Substitutions in a minibinder against mitochondrial fission process protein 1

The target is mitochondrial fission process protein 1 from Perkinsus olseni.

Target sequence: MFFHLGNKQDDSPIDLYRDTPVRLLGYANELGESFKYLITRPAYLTTYGVAIAYVFADTFDKTERAERRQQWKVALDTLGWQMLASVAVPGLVINRVVWATRKVMQQRQLTNKLLPTYLGLACIPLIVTPIDRTIDWFFDGTIRKQRDWPKSEPH

Starting binder sequence: DPDDLEEAEEEIMRETIRAIPTDTSRVLTEGLRNGDSPRDTLLAMLRVMFRRLDEAFAAMDAADAAANN

Here is the predicted structure of the unmutated complex.
Amino acid sequence: MFFHLGNKQDDSPIDLYRDTPVRLLGYANELGESFKYLITRPAYLTTYGVAIAYVFADTFDKTERAERRQQWKVALDTLGWQMLASVAVPGLVINRVVWATRKVMQQRQLTNKLLPTYLGLACIPLIVTPIDRTIDWFFDGTIRKQRDWPKSEPH
Amino acid sequence: DPDDLEEAEEEIMRETIRAIPTDTSRVLTEGLRNGDSPRDTLLAMLRVMFRRLDEAFAAMDAADAAANN
Repeated sequence: MFFHLGNKQDDSPIDLYRDTPVRLLGYANELGESFKYLITRPAYLTTYGVAIAYVFADTFDKTERAERRQQWKVALDTLGWQMLASVAVPGLVINRVVWATRKVMQQRQLTNKLLPTYLGLACIPLIVTPIDRTIDWFFDGTIRKQRDWPKSEPH
Repeated sequence: DPDDLEEAEEEIMRETIRAIPTDTSRVLTEGLRNGDSPRDTLLAMLRVMFRRLDEAFAAMDAADAAANN
């Protein structure tokens, strides 16, 4: 009996993977990269496992909702976009931020073990939107230009 | 001994990073070639990724046990 307190733009059902806090699981590997030098290697790999599990769950959901003849295109578009925009590119950016912070600290003989983590965490909200827009721009200019490519949900 | 463990874990991570894209791409290509459903192919890809992660965790546990002897 939950009322759908929808926004003004539509009556669509809530997308569990994109409109709820479940979406934050896709940032697990960015947290792992921020804490990389404070956590164990198995814990670091687990953060990537969580992010990958989220990406596949979102891809399954979108693929199952798609028209049968378009399912492969939806699967590849969703999986490709999410792996690049949520896992690979942000993971690399945060990895390099944390690494660079450690190198500067070594050169300056700074001993704060938490500073690389603080800078990595601060970068996450700053890079999410630019990365999403760049990957959307790339996909819109290449793979999504095909005439019968399924319409993607905006994010 | 702690340095040896860190080096072993780093090598395990390196092997896993190489293997996951290779195995996943093979599974995707096989699914497309065989005409498998997208769902079954995605499941197979997910299984291969997590199998490799589980193997990495097991290798790290073995390295830890060896370092503590």

All structures and outcomes here are computed rather than measured, with each effect resting on how a model rates the predicted interface.

What does L42R/L43Y do to the starting binder? It brings a large predicted loss. Both leucines sit in the binder's second helix and lie against target F60, with L42 also touching target T59. The variant cannot be placed reliably, but a charge and a bulky ring probably fit poorly on this largely nonpolar patch.

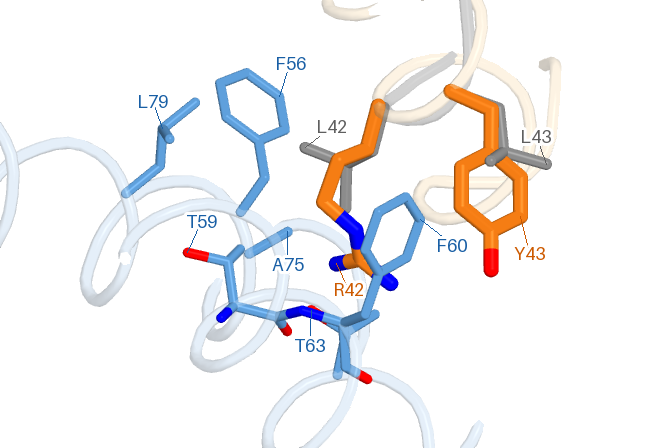
L42R/L43Y is overlaid on the earlier design's pose near target F56, T59 and F60, with old side chains gray, new ones orange and target residues blue. Here and below, any dashes link polar atoms that lie close in one sampled model; the discussion ignores those that don't recur across predictions.

How does L32M/L53D compare with the start? It ranks far lower. Binder L32, in the first helix, rests on target W72, while L53, in the second, grazes target G49. Methionine stays nonpolar, so a charged aspartate at 53 is the likelier culprit, although neither substitution is tested alone.

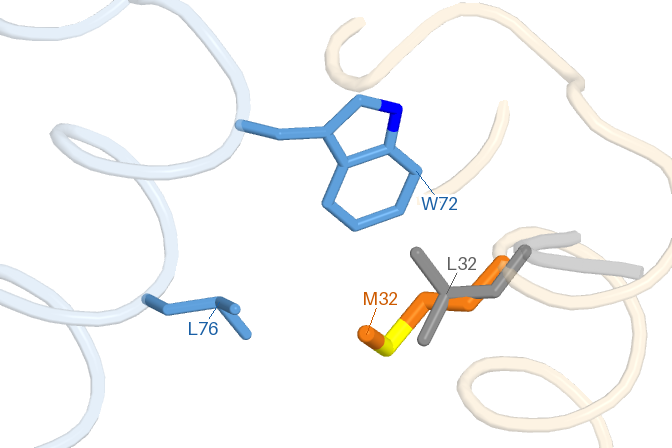
L32M is shown with target W72 and L76.

What follows from D36W/A56V? It is predicted to impair binding. Binder D36, in the loop, only brushes target W72, and A56, in the second helix, only brushes target L45. Both replacements add nonpolar bulk, but without a dependable pose, the contacts do not explain the loss.

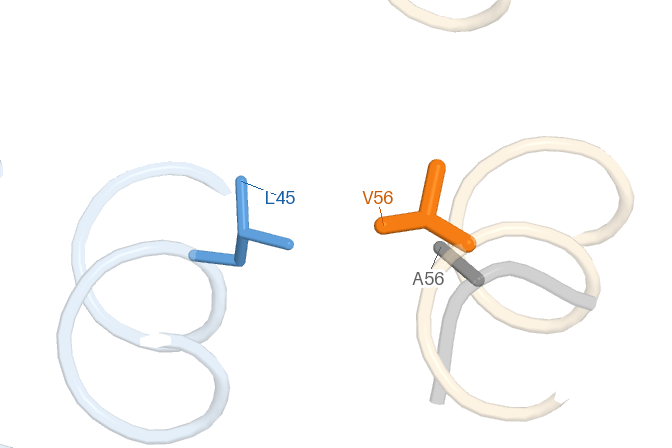
A56V is shown beside target L45.

How does the calculation treat E10V/M49Y? The pair is strongly disfavored. Binder E10, in the first helix, has no consistent partner at this stage, whereas M49, in the second, meets target F56 and M83. A rigid, hydroxyl-bearing ring may fit there less well than flexible methionine, though losing the glutamate could also matter.

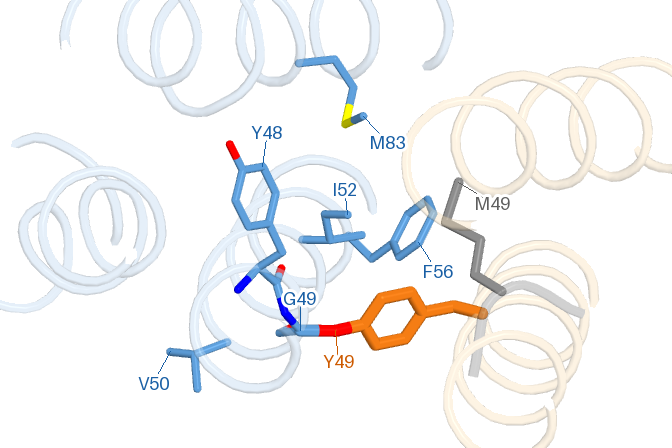
M49Y is shown among target residues including I52, F56 and M83.

What is the effect of R39E/L42Y? The predicted loss is large. Binder R39, in the second helix, forms a salt bridge with target E64, so glutamate would turn attraction into repulsion. Tyrosine may also crowd the spot where binder L42 meets target T59 and F60.

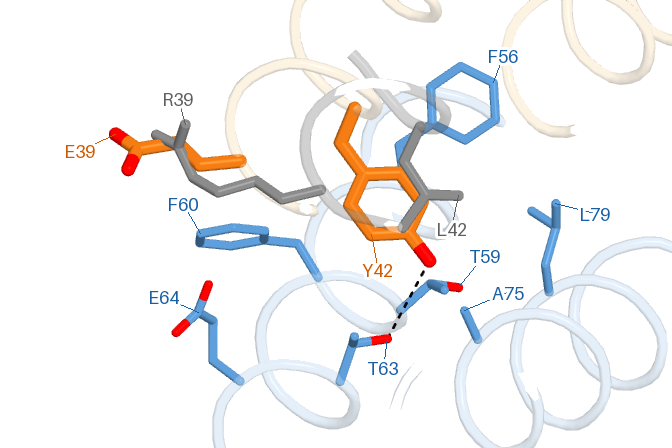
R39E/L42Y is shown with target residues including T59, F60 and E64.

And how does R39H/L42Y fare? It ranks lower than the start, which is still the running best. Mostly neutral histidine would be expected to give up the salt bridge to target E64 without repelling it. This variant shares L42Y with the previous one, so its milder loss suggests that negative charge at binder position 39 carries its own cost.

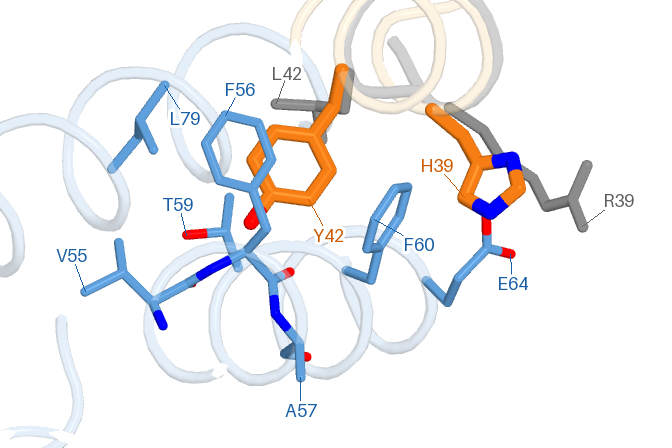
R39H/L42Y is overlaid on the earlier design's pose near target F56, T59, F60 and E64.

Where does D36L/M49F rank? It is about level with the running best and is not kept. Binder L36 makes a backbone hydrogen bond to target W72, and F49 lies against target G49 and I52 instead of F56 and M83. Meanwhile binder F50 loses target G49, and binder M60 loses target L45, so gains and losses may cancel.

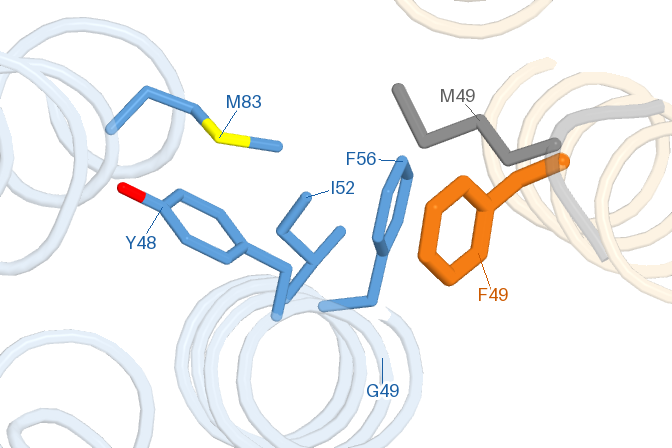
M49F is shown with target Y48, G49, I52, F56 and M83.

What does M60Q do by itself? Predicted affinity is lower. Binder M60, in the second helix, nestles against target R41, P42 and L45. Glutamine has a similar length but ends in a polar amide, which probably covers the proline and leucine less favorably.

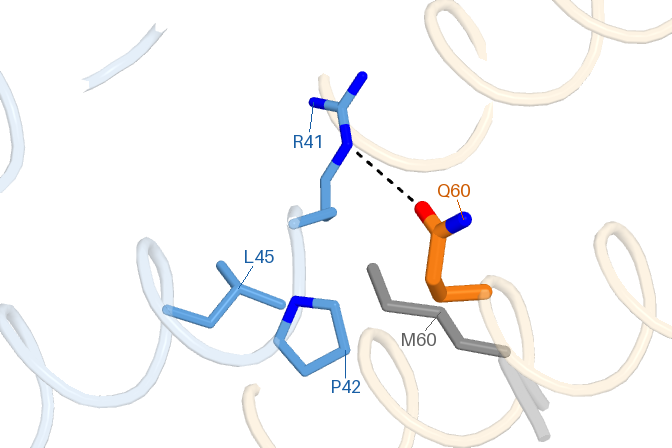
M60Q is shown with target R41, P42 and L45.

What comes of P38I/F50L? It is disfavored by the calculation. In the binder's second helix, P38 touches target Q71 and W72, and F50 covers target G49 and A53. Proline may help start that helix, and leucine may not fill the space over two small residues as a ring does. The trial cannot separate these possibilities.

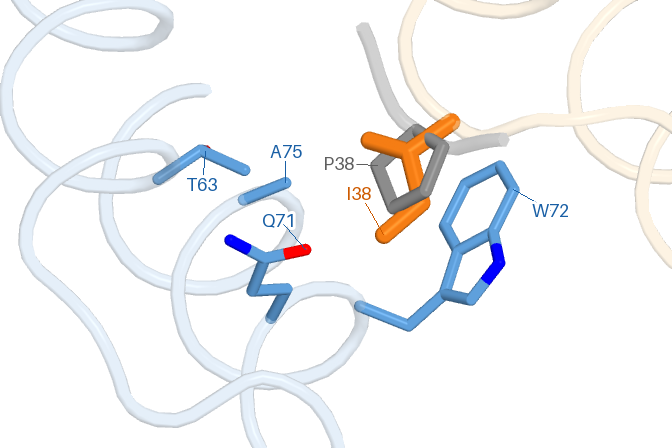
P38I is shown with target T63, Q71, W72 and A75.

How does the design respond to P21G/F57Q? The pair is predicted to improve binding and becomes the running best. Binder position 21, in the first helix, has no lasting target contact before or after. In the second helix, Q57 touches target P42 and L45 as phenylalanine did, while elsewhere binder M13 loses target Y44. These contacts do not account for the gain, and neither substitution can be credited alone.

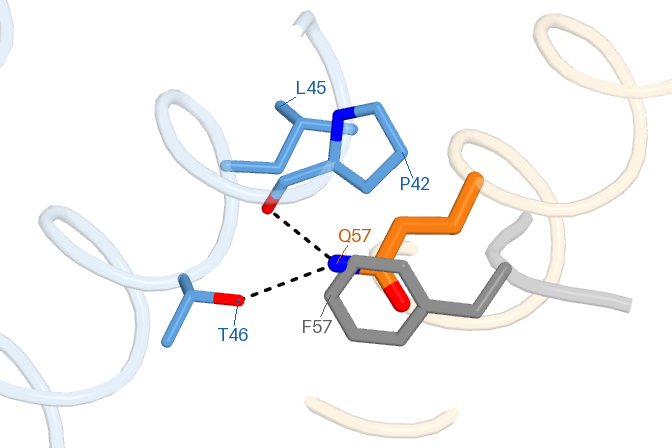
F57Q is shown with target P42, L45 and T46.

What does adding T24L/D64E do? It gives a predicted gain, and both substitutions are carried forward. Binder position 24, in the first helix, has no consistent partner in either design. In the second helix, binder E64 forms a salt bridge with target R41 that the aspartate lacked, plausibly because glutamate reaches one carbon farther. Binder E6 also gains a hydrogen bond to target Y37, and binder E10 a salt bridge to target R96, while contacts from binder L42 and M45 to target F56 and L79, respectively, drop away. The gain may therefore have several sources.

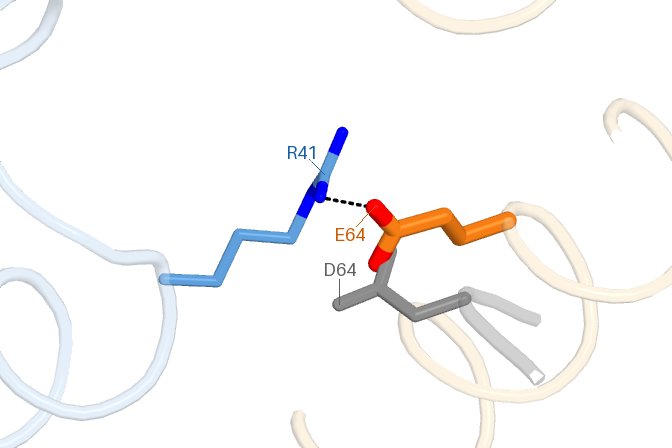
D64E is shown beside target R41.

How does L46D affect this running best? Predicted affinity is far lower. Binder L46, in the second helix, presses against target F56. No trustworthy pose emerges for the variant, but burying a carboxylate against an aromatic ring would likely cost both hydration and nonpolar contact.

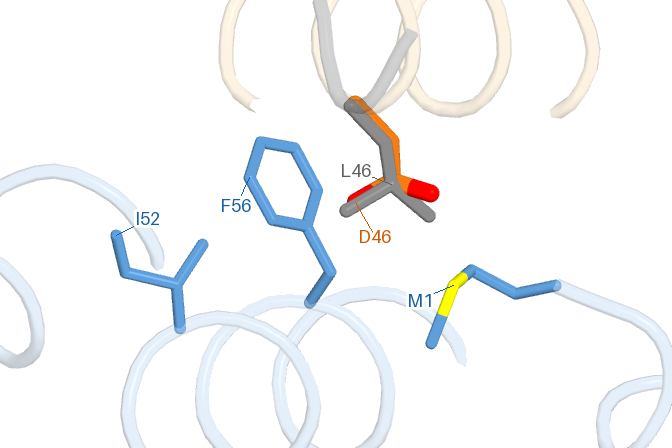
L46D is shown with target M1, I52 and F56.

What happens with E10R? It is predicted to impair binding. The salt bridge from binder E10 to target R96 gives way to two positive side chains close together. As this is the only substitution, the reversed charge is a likely explanation.

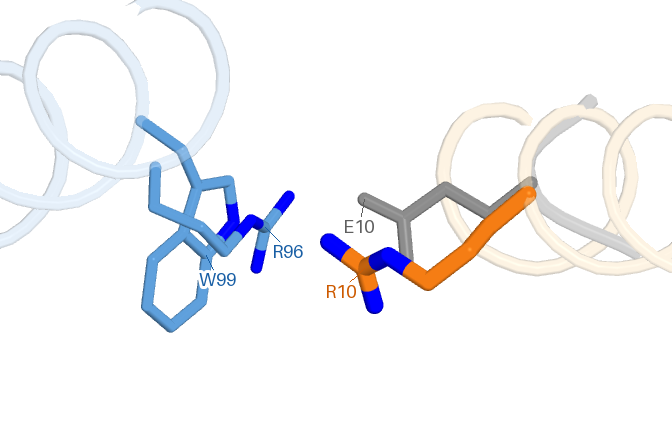
E10R is shown with target R96 and W99.

Where does E9P/R39E fall? It ranks far lower than the running best. Binder E9 touches target R41 and pairs with its charge, while binder R39 leans on target F60 and bridges to target E64. Proline removes a charge and may distort the first helix, and glutamate at 39 again sets acid against acid. Either could contribute.

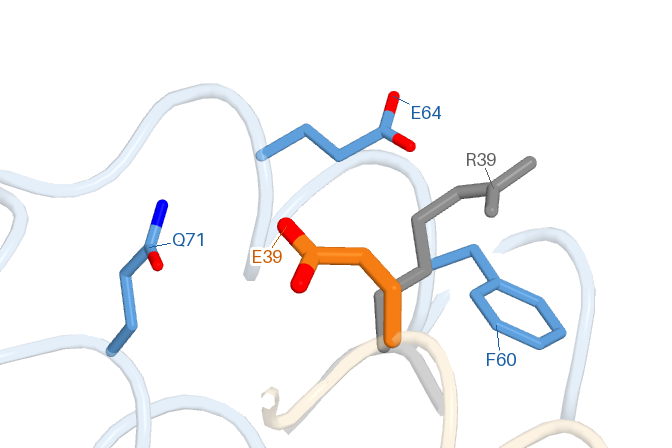
R39E is overlaid on the earlier design's pose near target F60, E64 and Q71.

What is the result of M49A? It is favored by the calculation and becomes the running best. Binder M49 was in contact with target I52, F56 and M83, whereas alanine only skims I52. Elsewhere, binder E10 gains hydrogen bonds to target Y37 and N95 and binder M13 regains target Y44, while binder P38 and R39 lose target Q71 and F60, respectively. The smaller side chain may let the first helix settle more closely. That would fit the lack of a gain with tyrosine or phenylalanine here, though each came with another substitution.

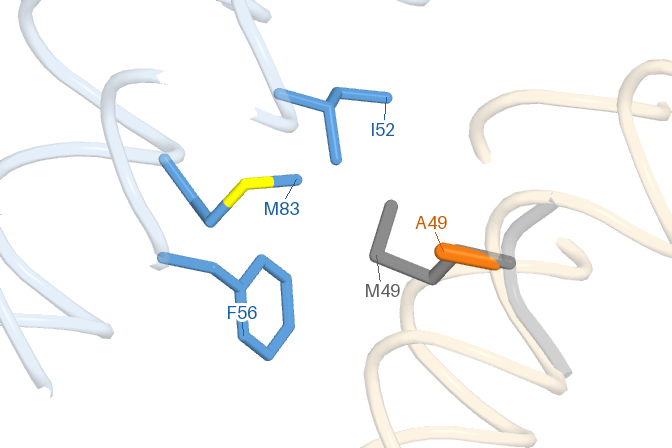
M49A is shown with target I52, F56 and M83.

How does L32K/M60Y compare? Predicted binding is essentially unchanged, and the pair is not kept. Binder K32 still meets target W72, presumably through its hydrocarbon stem, and Y60 still meets target R41 and L45. Binder A56 gains target L45, and binder R14 no longer sits near the like charge of target R96. Perhaps offsetting this, binder E6 loses its packing against target Y37, and binder D61 its salt bridge to target R41.

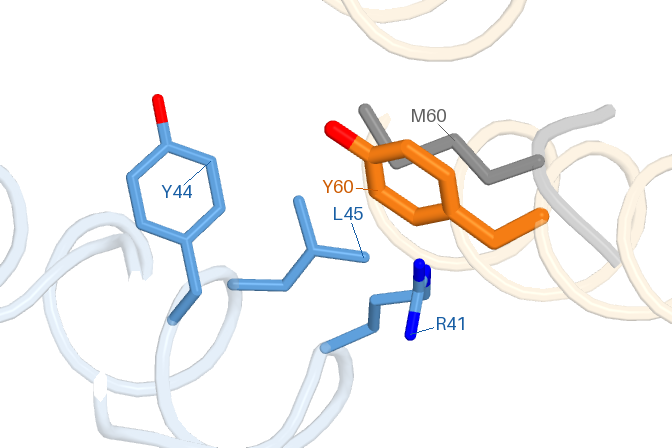
M60Y is shown with target R41, Y44 and L45.

What does F50Y do? It ranks about the same, so phenylalanine stays. Either ring lies against target G49 and I52, and tyrosine adds a hydrogen bond to the backbone of G49. That bond may only repay the cost of taking the hydroxyl out of water.

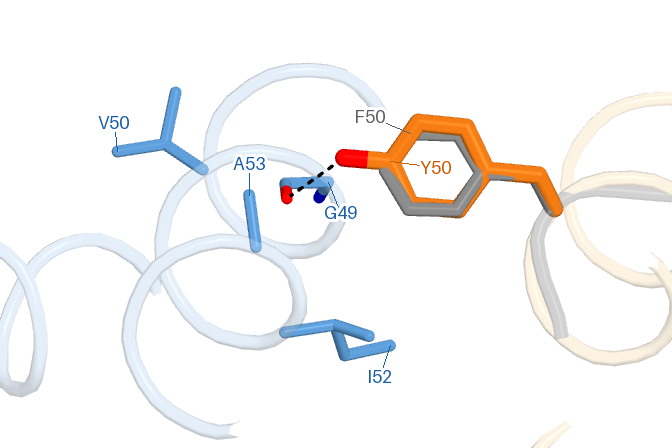
F50Y is shown with target G49, V50, I52 and A53.

The best design overall carries P21G/T24L/M49A/F57Q/D64E. It ranks far higher than the start, and its interface is predicted with confidence.

Final binder sequence: DPDDLEEAEEEIMRETIRAIGTDLSRVLTEGLRNGDSPRDTLLAMLRVAFRRLDEAQAAMDAAEAAANN

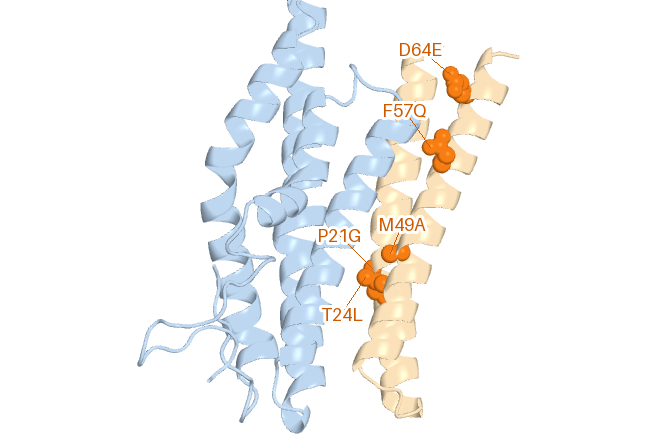
The final complex is shown with the target pale blue, the binder pale orange and side chains that differ from the start as orange spheres.

The predictions favor a binder that covers the target's nonpolar helical surface. Binder L42, L43, M45 and L46 gather around target F56 and F60, joined by L24 in the final model, while binder L28, L32, P38 and T41 surround target W72. Binder M13, I17 and L53 meet target Y48. Phenylalanine and tyrosine serve about equally at binder position 50, and alanine is preferred to methionine at 49. Position 60 appears to need a sizeable nonpolar surface, whereas 57 accepts glutamine.

Around this core, the predictions favor complementary charges: acids at binder positions 9, 61 and 64 for target R41, at 10 for target K36 and R96, and at 6 for target R102, with arginine at 39 for target E64. They disfavor arginine at binder position 10, aspartate at 46 and glutamine at 60. On the weaker evidence of paired substitutions, they also argue against an acid at 39 or 53, arginine or tyrosine at 42, and proline at 9.